A binder for this GyrI-like domain-containing protein from Bacillales faces two chemical tasks: satisfying the backbone hydrogen-bonding groups along an exposed strand, and covering a neighbouring surface where nonpolar side chains lie beside polar loops. Every structure and binding effect described here is a model's prediction, not a measurement.

Target sequence: MNMKVDTLPNYRLSYVRQIGPYGPGNIQAMETLKKWAEQNHLLGESAIILGIPQDNPETTLPENCRYDACIVISNEYQIDHSIRETKRI

Starting minibinder, 88 residues: MIKLNKKDNFLIRAKFKKKNLEKKIKELLKIVKALAKYLGLDDYAPAIHGKGDKEIEKLAKKYGIPYIPSAEIDDEDIVYIAIILKKN

A model of the two together, with the target as the first chain:
Amino acid sequence: MNMKVDTLPNYRLSYVRQIGPYGPGNIQAMETLKKWAEQNHLLGESAIILGIPQDNPETTLPENCRYDACIVISNEYQIDHSIRETKRI
Amino acid sequence: MIKLNKKDNFLIRAKFKKKNLEKKIKELLKIVKALAKYLGLDDYAPAIHGKGDKEIEKLAKKYGIPYIPSAEIDDEDIVYIAIILKKN
């Protein structure tokens, strides 16, 4: 078993958000992110891709659950498209 | 010792081989719930990622954890579990 704990504010993330019930349907968000990352030459051996459920399904209505398909990007990467990014507040 | 910063959110990523996966899920969830309580974070959300596998799907359903079967994992024997800890 290999476990890693990271604080999210330490990452700059480009992400695709899908809102709705968690499950196999979230695959579309990940496939969209992967396609975008490939087109932008971000898919290398060192690429870090994260699937992050942002809301607790036990206390959040399924229709409000946010799933973020994310790729870690450098601070110097220029985003030209309407893909979202998360920054430390 | 316990020098973890009390931040607004943490991401836990755990990589497992499928062997004894149910036991590993139980242990991870127990640790995560304890860690969230220690850090004063009142919410967590887990997800399992791996190549498509009926056994993983069954376990995910049993424990109420989302399963995303086409995550970016090349190794059929490997599962990632991502859990965000946060304050609402």

At the outset, the binder's first strand pairs with the target's backbone at Asn2, Lys4 and Asp6, while other binder segments lie against the target's Gly51 to Asn56. This design is the initial running best. All mutations are in the binder, and target residues are identified as such.

The first variant combines Arg13→Glu, His49→Val, Asp77→Gly and Leu85→Phe. Arg13 pairs with target Lys4 and touches Leu50, His49 meets target Gly51 and hydrogen-bonds to Tyr67, and the other two have no lasting contact. Predicted affinity is about unchanged, so the start is retained. The binder docks differently, with Glu13 bonding backbone to backbone with target Gly51 and Val49 disengaged.

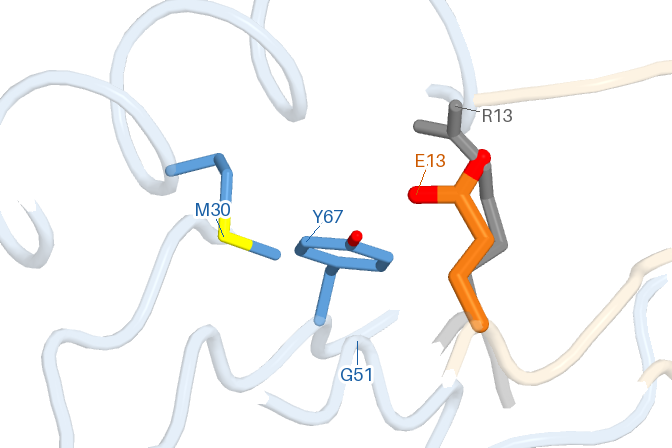
Arg13→Glu, with the old binder overlaid on the new pose, shows the old side chain in gray, the new in orange and target Met30, Gly51 and Tyr67 in blue. Only one of the repeated predictions is pictured each time, with dashes for its possible hydrogen bonds; the description keeps to bonds found in a majority of the models.

Next come Ala47→Met and Ile84→Thr. Ala47 rests on target Pro53, and Ile84 on target Leu8, Ile52 and Gln54. The score hardly moves, and neither is kept. In a shifted pose, Met47 also reaches target Tyr22 and Tyr67, and Thr84 bonds to the target's Pro53 backbone. Lost contacts along the first strand may offset these gains.

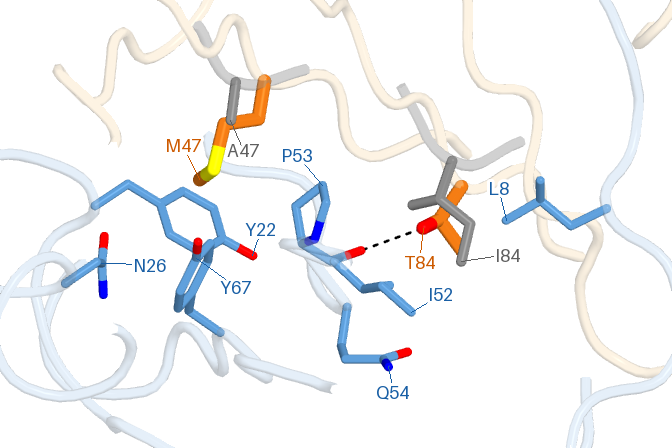
Ile84→Thr and Ala47→Met are shown with target Leu8, Tyr22, Ile52, Pro53 and Tyr67.

Tyr67→Met and Ile68→Met accompany Ile84→Tyr. Binder Tyr67 grazes target Gly23 and Pro24, Ile68 lies against target Asn26 and Tyr67, and Ile84 sits as before. The set is expected to hurt and is dropped. The model cannot place this binder reliably, so crowding by the ring at 84 is only a guess.

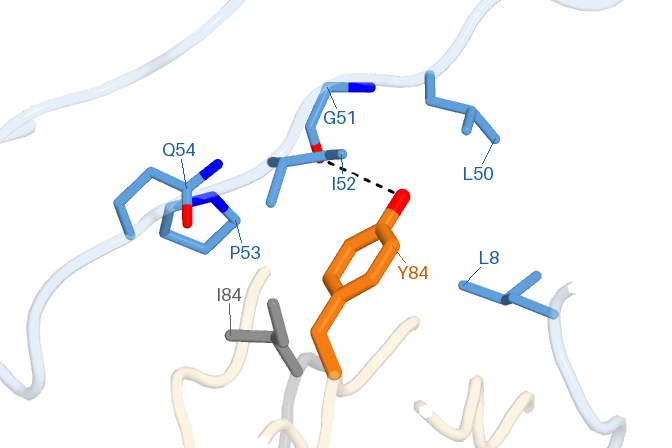
Ile84→Tyr is shown with target Leu8, Ile52 and Gln54.

Another variant carries Lys24→Asp, Asp43→Asn, Ile84→Thr and Lys86→Ile. Lys24 is unengaged, Asp43 bonds to target Asn56, Ile84 covers the target's Leu8 and Ile52, and Lys86 bonds to the target's Gln54 backbone near its Arg66. Predicted affinity increases, making this the running best. The pose shifts: Asp24 touches target Met1, Asn43 bonds to the target backbone at Gln54 and Asn56, Thr84 touches target Ile52, and Ile86 meets target Ile52 and Ile89. Replacing a repelled positive charge with nonpolar packing plausibly helps, though no mutation is isolated.

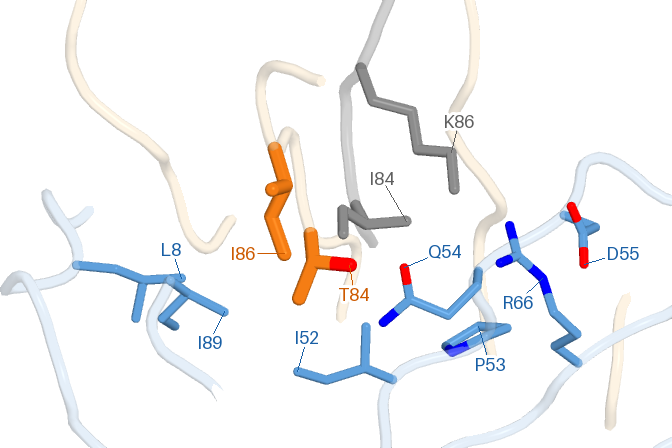
Ile84→Thr and Lys86→Ile are shown with target Ile52, Gln54, Arg66 and Ile89.

Phe10→Glu is paired with Tyr44→Phe. Phe10 covers target Val5 and Thr7, whereas Tyr44 only brushes target Asn56. This variant is far inferior by the score and is discarded. No dependable pose emerges, but a carboxylate is probably a poor substitute for a ring against valine.

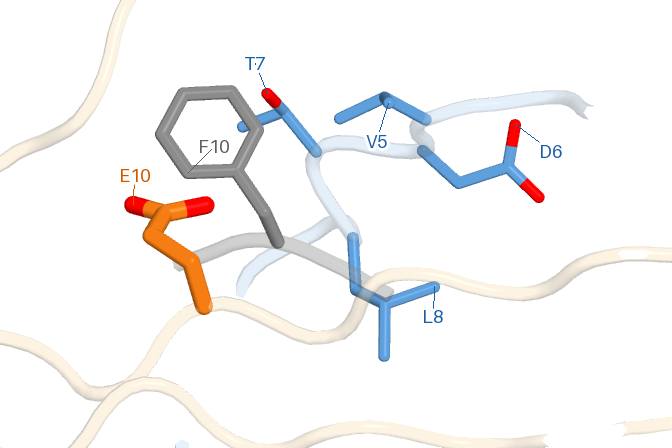
Phe10→Glu is shown beside target Val5 to Leu8.

With Asn9→Leu and Glu72→Thr, the residues replaced are an asparagine that touches and backbone-pairs with target Leu8 and a glutamate now without a steady partner. Predicted affinity decreases, and both are rejected. The placement is uncertain, though losing asparagine's ease in adopting turn conformations could matter.

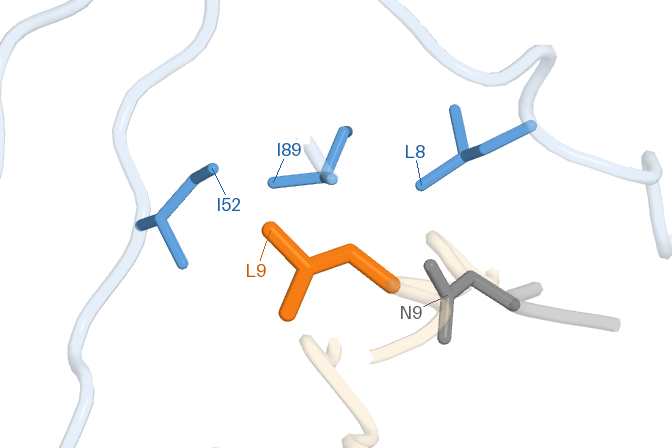
Asn9→Leu is overlaid on the earlier pose, near target Leu8, Ile52 and Ile89.

Leu11→Val, Arg13→Trp and Ala47→Ile follow. Leu11 pairs with target Asp6 and touches Leu8, Arg13 pairs with target Lys4 and forms a salt bridge to Asp6, and Ala47 rests on target Pro53. The variant scores about level, leaving the running best in place. The binder shifts, putting Val11 on target Ile52, Trp13 on target Leu50 and Gly51, and Ile47 on target Tyr22, Pro53 and Tyr67. New packing seems merely to compensate for lost strand pairing.

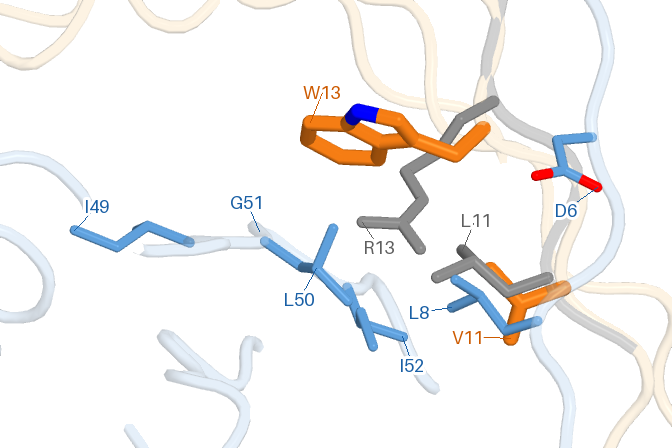
Arg13→Trp and Leu11→Val are shown with target Asp6, Leu50, Gly51 and Ile52, the old binder overlaid on the new pose.

Leu4→Met, Pro66→Trp and Ile86→Leu alter light contact with target Val5, packing against target Tyr22, and packing against target Ile52 and Ile89, respectively. Together they are expected to hurt greatly, and none is kept. No convincing complex results. Replacing a compact, rigid proline with tryptophan is one possible cause.

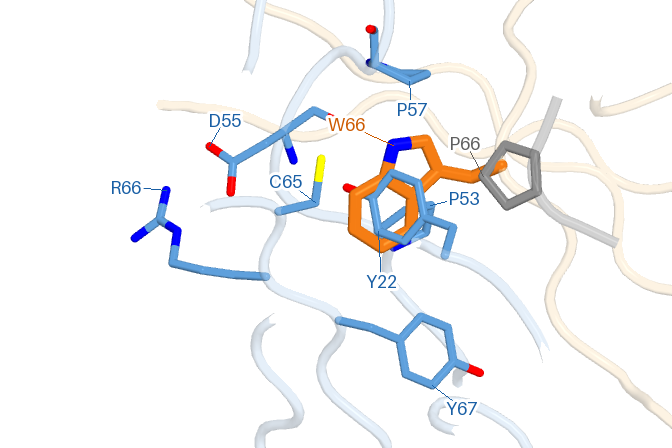
Pro66→Trp is overlaid on the earlier pose, near target Tyr22, Pro53 and Tyr67.

Arg13→Thr, Ala47→Met and His49→Tyr arrive together. Arg13 holds its backbone bond and salt bridge, Ala47 touches target Pro53, and His49 now only skims target Gly51 and Tyr67. The variant is superior by the score and becomes the running best. Thr13 keeps the pairing with target Lys4, Met47 lies on target Leu50 and Gly51, and Tyr49 bonds to the target's Ile49 backbone. The salt bridge appears dispensable. Threonine favors strands and the longer residues reach further, but Met47 brought no gain in its earlier combination.

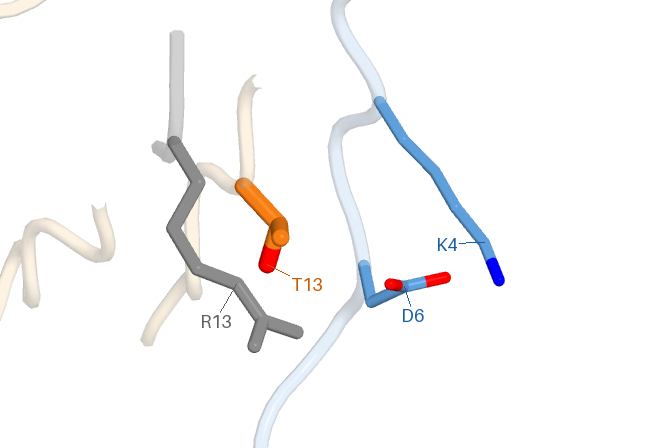
Arg13→Thr is shown with target Lys4 and Asp6.

The next set is Lys7→Asn, Phe10→Tyr, Thr13→Gln and Tyr49→Val. Lys7 is unengaged, Phe10 touches target Val5, and Thr13 and Tyr49 make the bonds just described. Predicted affinity decreases sharply, so the set is abandoned. In a different pose, Tyr10 grazes target Pro53, Gln13 grazes target Ile49, and Asn7 and Val49 hold nothing. Losing both backbone anchors may explain the drop.

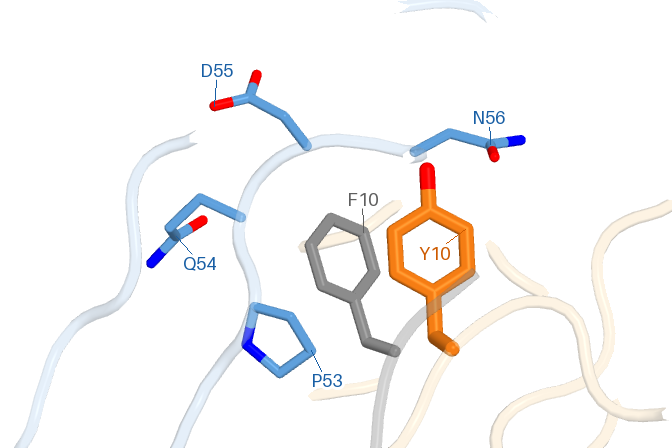
Phe10→Tyr is shown near target Pro53 to Asn56, the old binder overlaid on the new pose.

Phe10→Tyr recurs with Thr13→Ser, Phe16→Met and Asn43→Asp. The first three sites contact target Val5, Lys4 and Met1, respectively, while Asn43 bonds to the target's Pro53 backbone and touches its Gln54. The result is much inferior by the score and is not adopted. Tyr10 moves to target Thr7, and Ser13 and Met16 keep their partners. Asp43 switches to target Asn56, and Ile86 loses its packing as the binder shifts. Unlike asparagine, an aspartate side chain cannot donate a hydrogen bond to a backbone carbonyl.

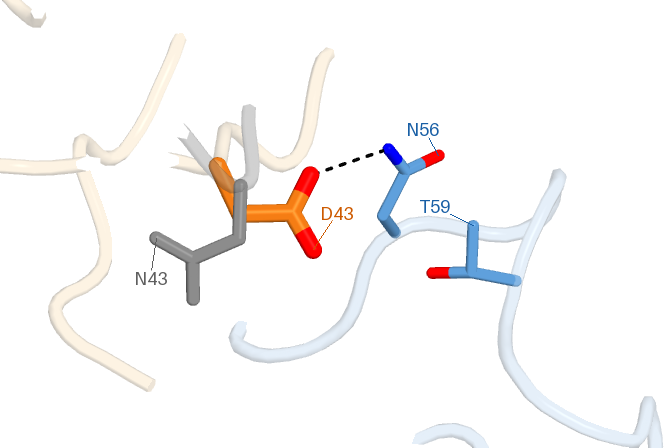
Asn43→Asp is shown with target Asn56 and Thr59, the old binder overlaid on the new pose.

Asn9→Val is then combined with Asn43→Asp, replacing residues bonded to the target backbone at Leu8 and Pro53, respectively. The pair is expected to hurt substantially and is dropped. Val9 preserves its pairing and packs against target Leu8, but Asp43 again turns to target Asn56 in a shifted pose. The repetition casts suspicion on Asp43, though valine may contribute.

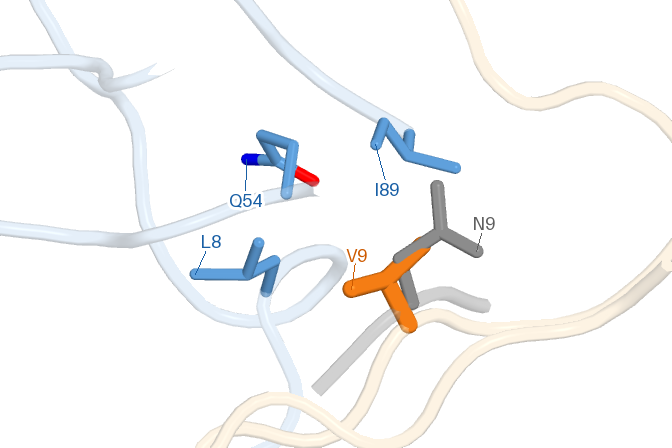
Asn9→Val is shown with target Leu8, Gln54 and Ile89, the old binder overlaid on the new pose.

Phe10→Tyr now appears with Leu41→Ile. Phe10 touches target Val5, and Leu41 has no regular contact. Predicted affinity increases, and both enter the running best. Tyr10 spans target Val5 and Thr7, Ile41 stays unengaged, and Asn43 adds a bond to the target's Gln54 backbone. Tyrosine may suit this partly polar surface, or Ile41 may reshape its loop. The earlier Tyr10 losses probably arose from accompanying mutations.

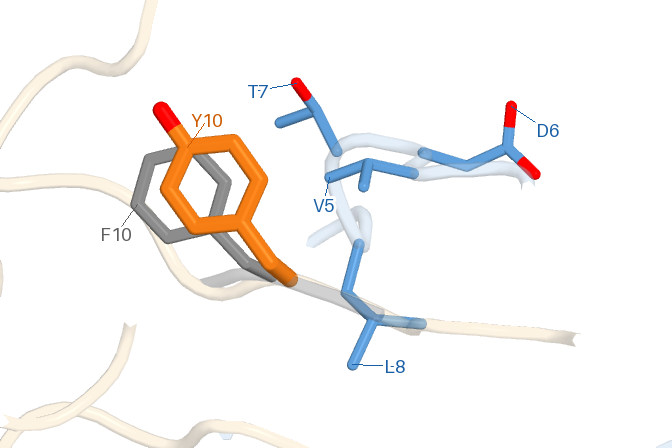
Phe10→Tyr is shown beside target Val5 to Leu8.

Asn9→Tyr, Ile12→Leu, Asp42→Pro and Ile65→Met form another variant. Asn9 pairs with target Leu8, Ile12 covers target Met3 and Val5, Asp42 bonds to target Asn56, and Ile65 brushes target Ile27. It is inferior by the score and is set aside. Tyr9 additionally reaches target Ile52, Leu12 and Met65 keep their contacts, and Pro42 touches target Asn56 without bonding. Elsewhere, first-strand packing thins and Lys7 approaches the like-charged target Arg66, either of which could be costly.

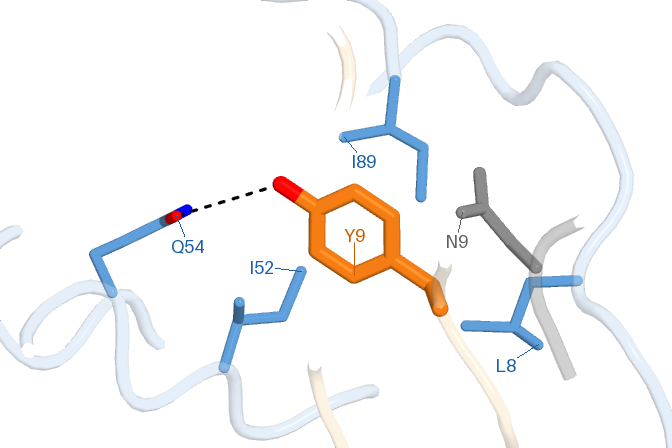
Asn9→Tyr is shown with target Leu8, Ile52, Gln54 and Ile89.

In Phe16→Tyr, Leu35→Ile and Asp42→Ala, the outgoing Phe16 touches target Met1, Leu35 has no partner, and Asp42 bonds to target Asn56. The combination is expected to help and becomes the running best. Tyr16 and Ile35 make no lasting contact, Ala42 rests against target Asn56, and Asn43 and Thr84 gain packing on target Pro53 and Ile52, respectively. Removing negative charge near target Asp55 might help, but Pro42 did that too, and the contacts give no clear explanation.

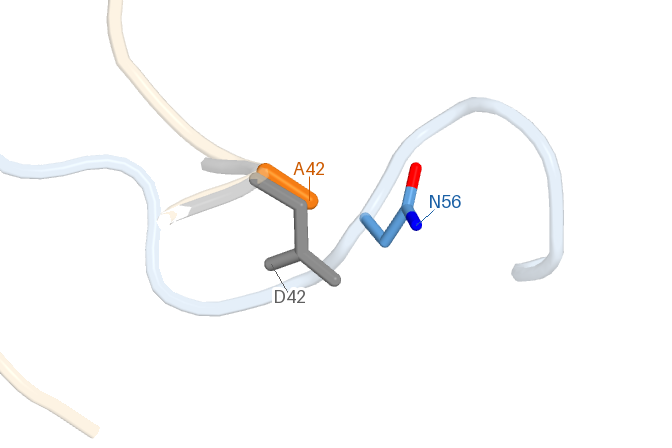
Asp42→Ala is shown with target Asn56.

Leu11→Ile comes with Tyr16→Met and Asn20→Asp. Only Leu11 engages the target, pairing with Asp6 and touching Leu8. Predicted affinity stays about the same, so the running best stands. Ile11 adds packing on target Asp6, Met16 reaches target Met1, and Asp20 remains free. Contacts lost at binder Asp8 and Thr84 may cancel these additions.

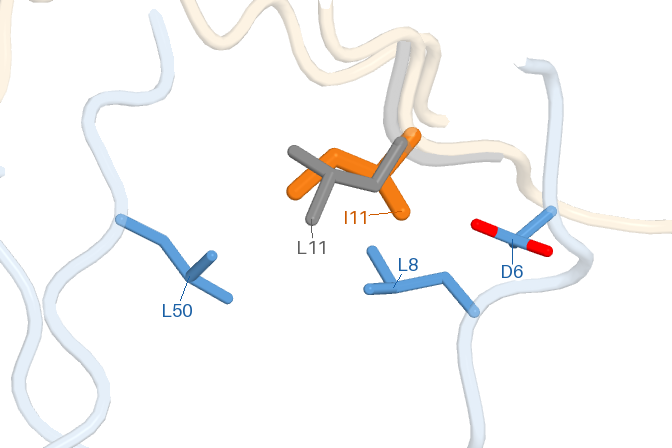
Leu11→Ile is shown with target Asp6, Leu8 and Leu50.

The overall best is therefore the variant that introduced Tyr16, Ile35 and Ala42. It is far superior to the start by the score, and its interface is predicted with confidence.

Final sequence: MIKLNKKDNYLITAKYKKKNLEKDIKELLKIVKAIAKYLGIANYAPMIYGKGDKEIEKLAKKYGIPYIPSAEIDDEDIVYIAITLIKN

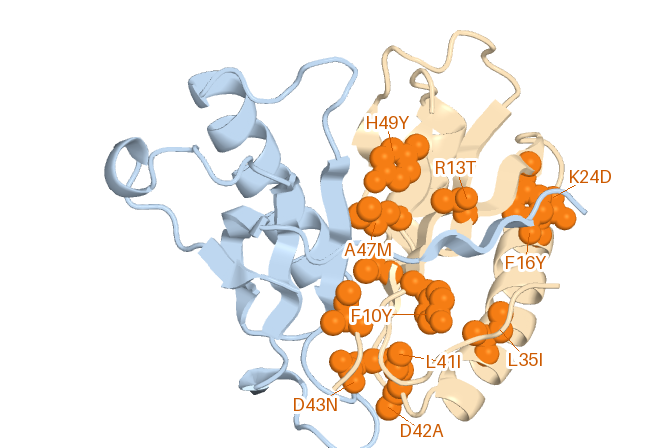
The whole final complex shows the target in pale blue, the binder in pale orange and side chains differing from the start as orange spheres.

The predictions favor a binder whose positions 9, 11, 13 and 15 pair with the target backbone at Leu8, Asp6, Lys4 and Asn2. Asparagine at 9 and threonine at 13 suit this segment, with an aromatic ring at 10 over target Val5 and Thr7. Nonpolar residues at 12, 14, 28 and 31 cover target Met3.

Beyond that strand, the favored design places Met47 on target Met30 and Leu50, bonds Tyr49 to the target's Ile49 backbone, and sets Thr84 and Ile86 against target Ile52. Its loop meets target Pro53 to Asn56 with a small neutral residue at 42 and an amide at 43.

The predictions argue against acids at 10 or 43, hydrophobic replacements at 9, bulky rings at 66 or 84, and positive charge near target Arg66. Since the mutations always came in groups, these preferences remain inferences.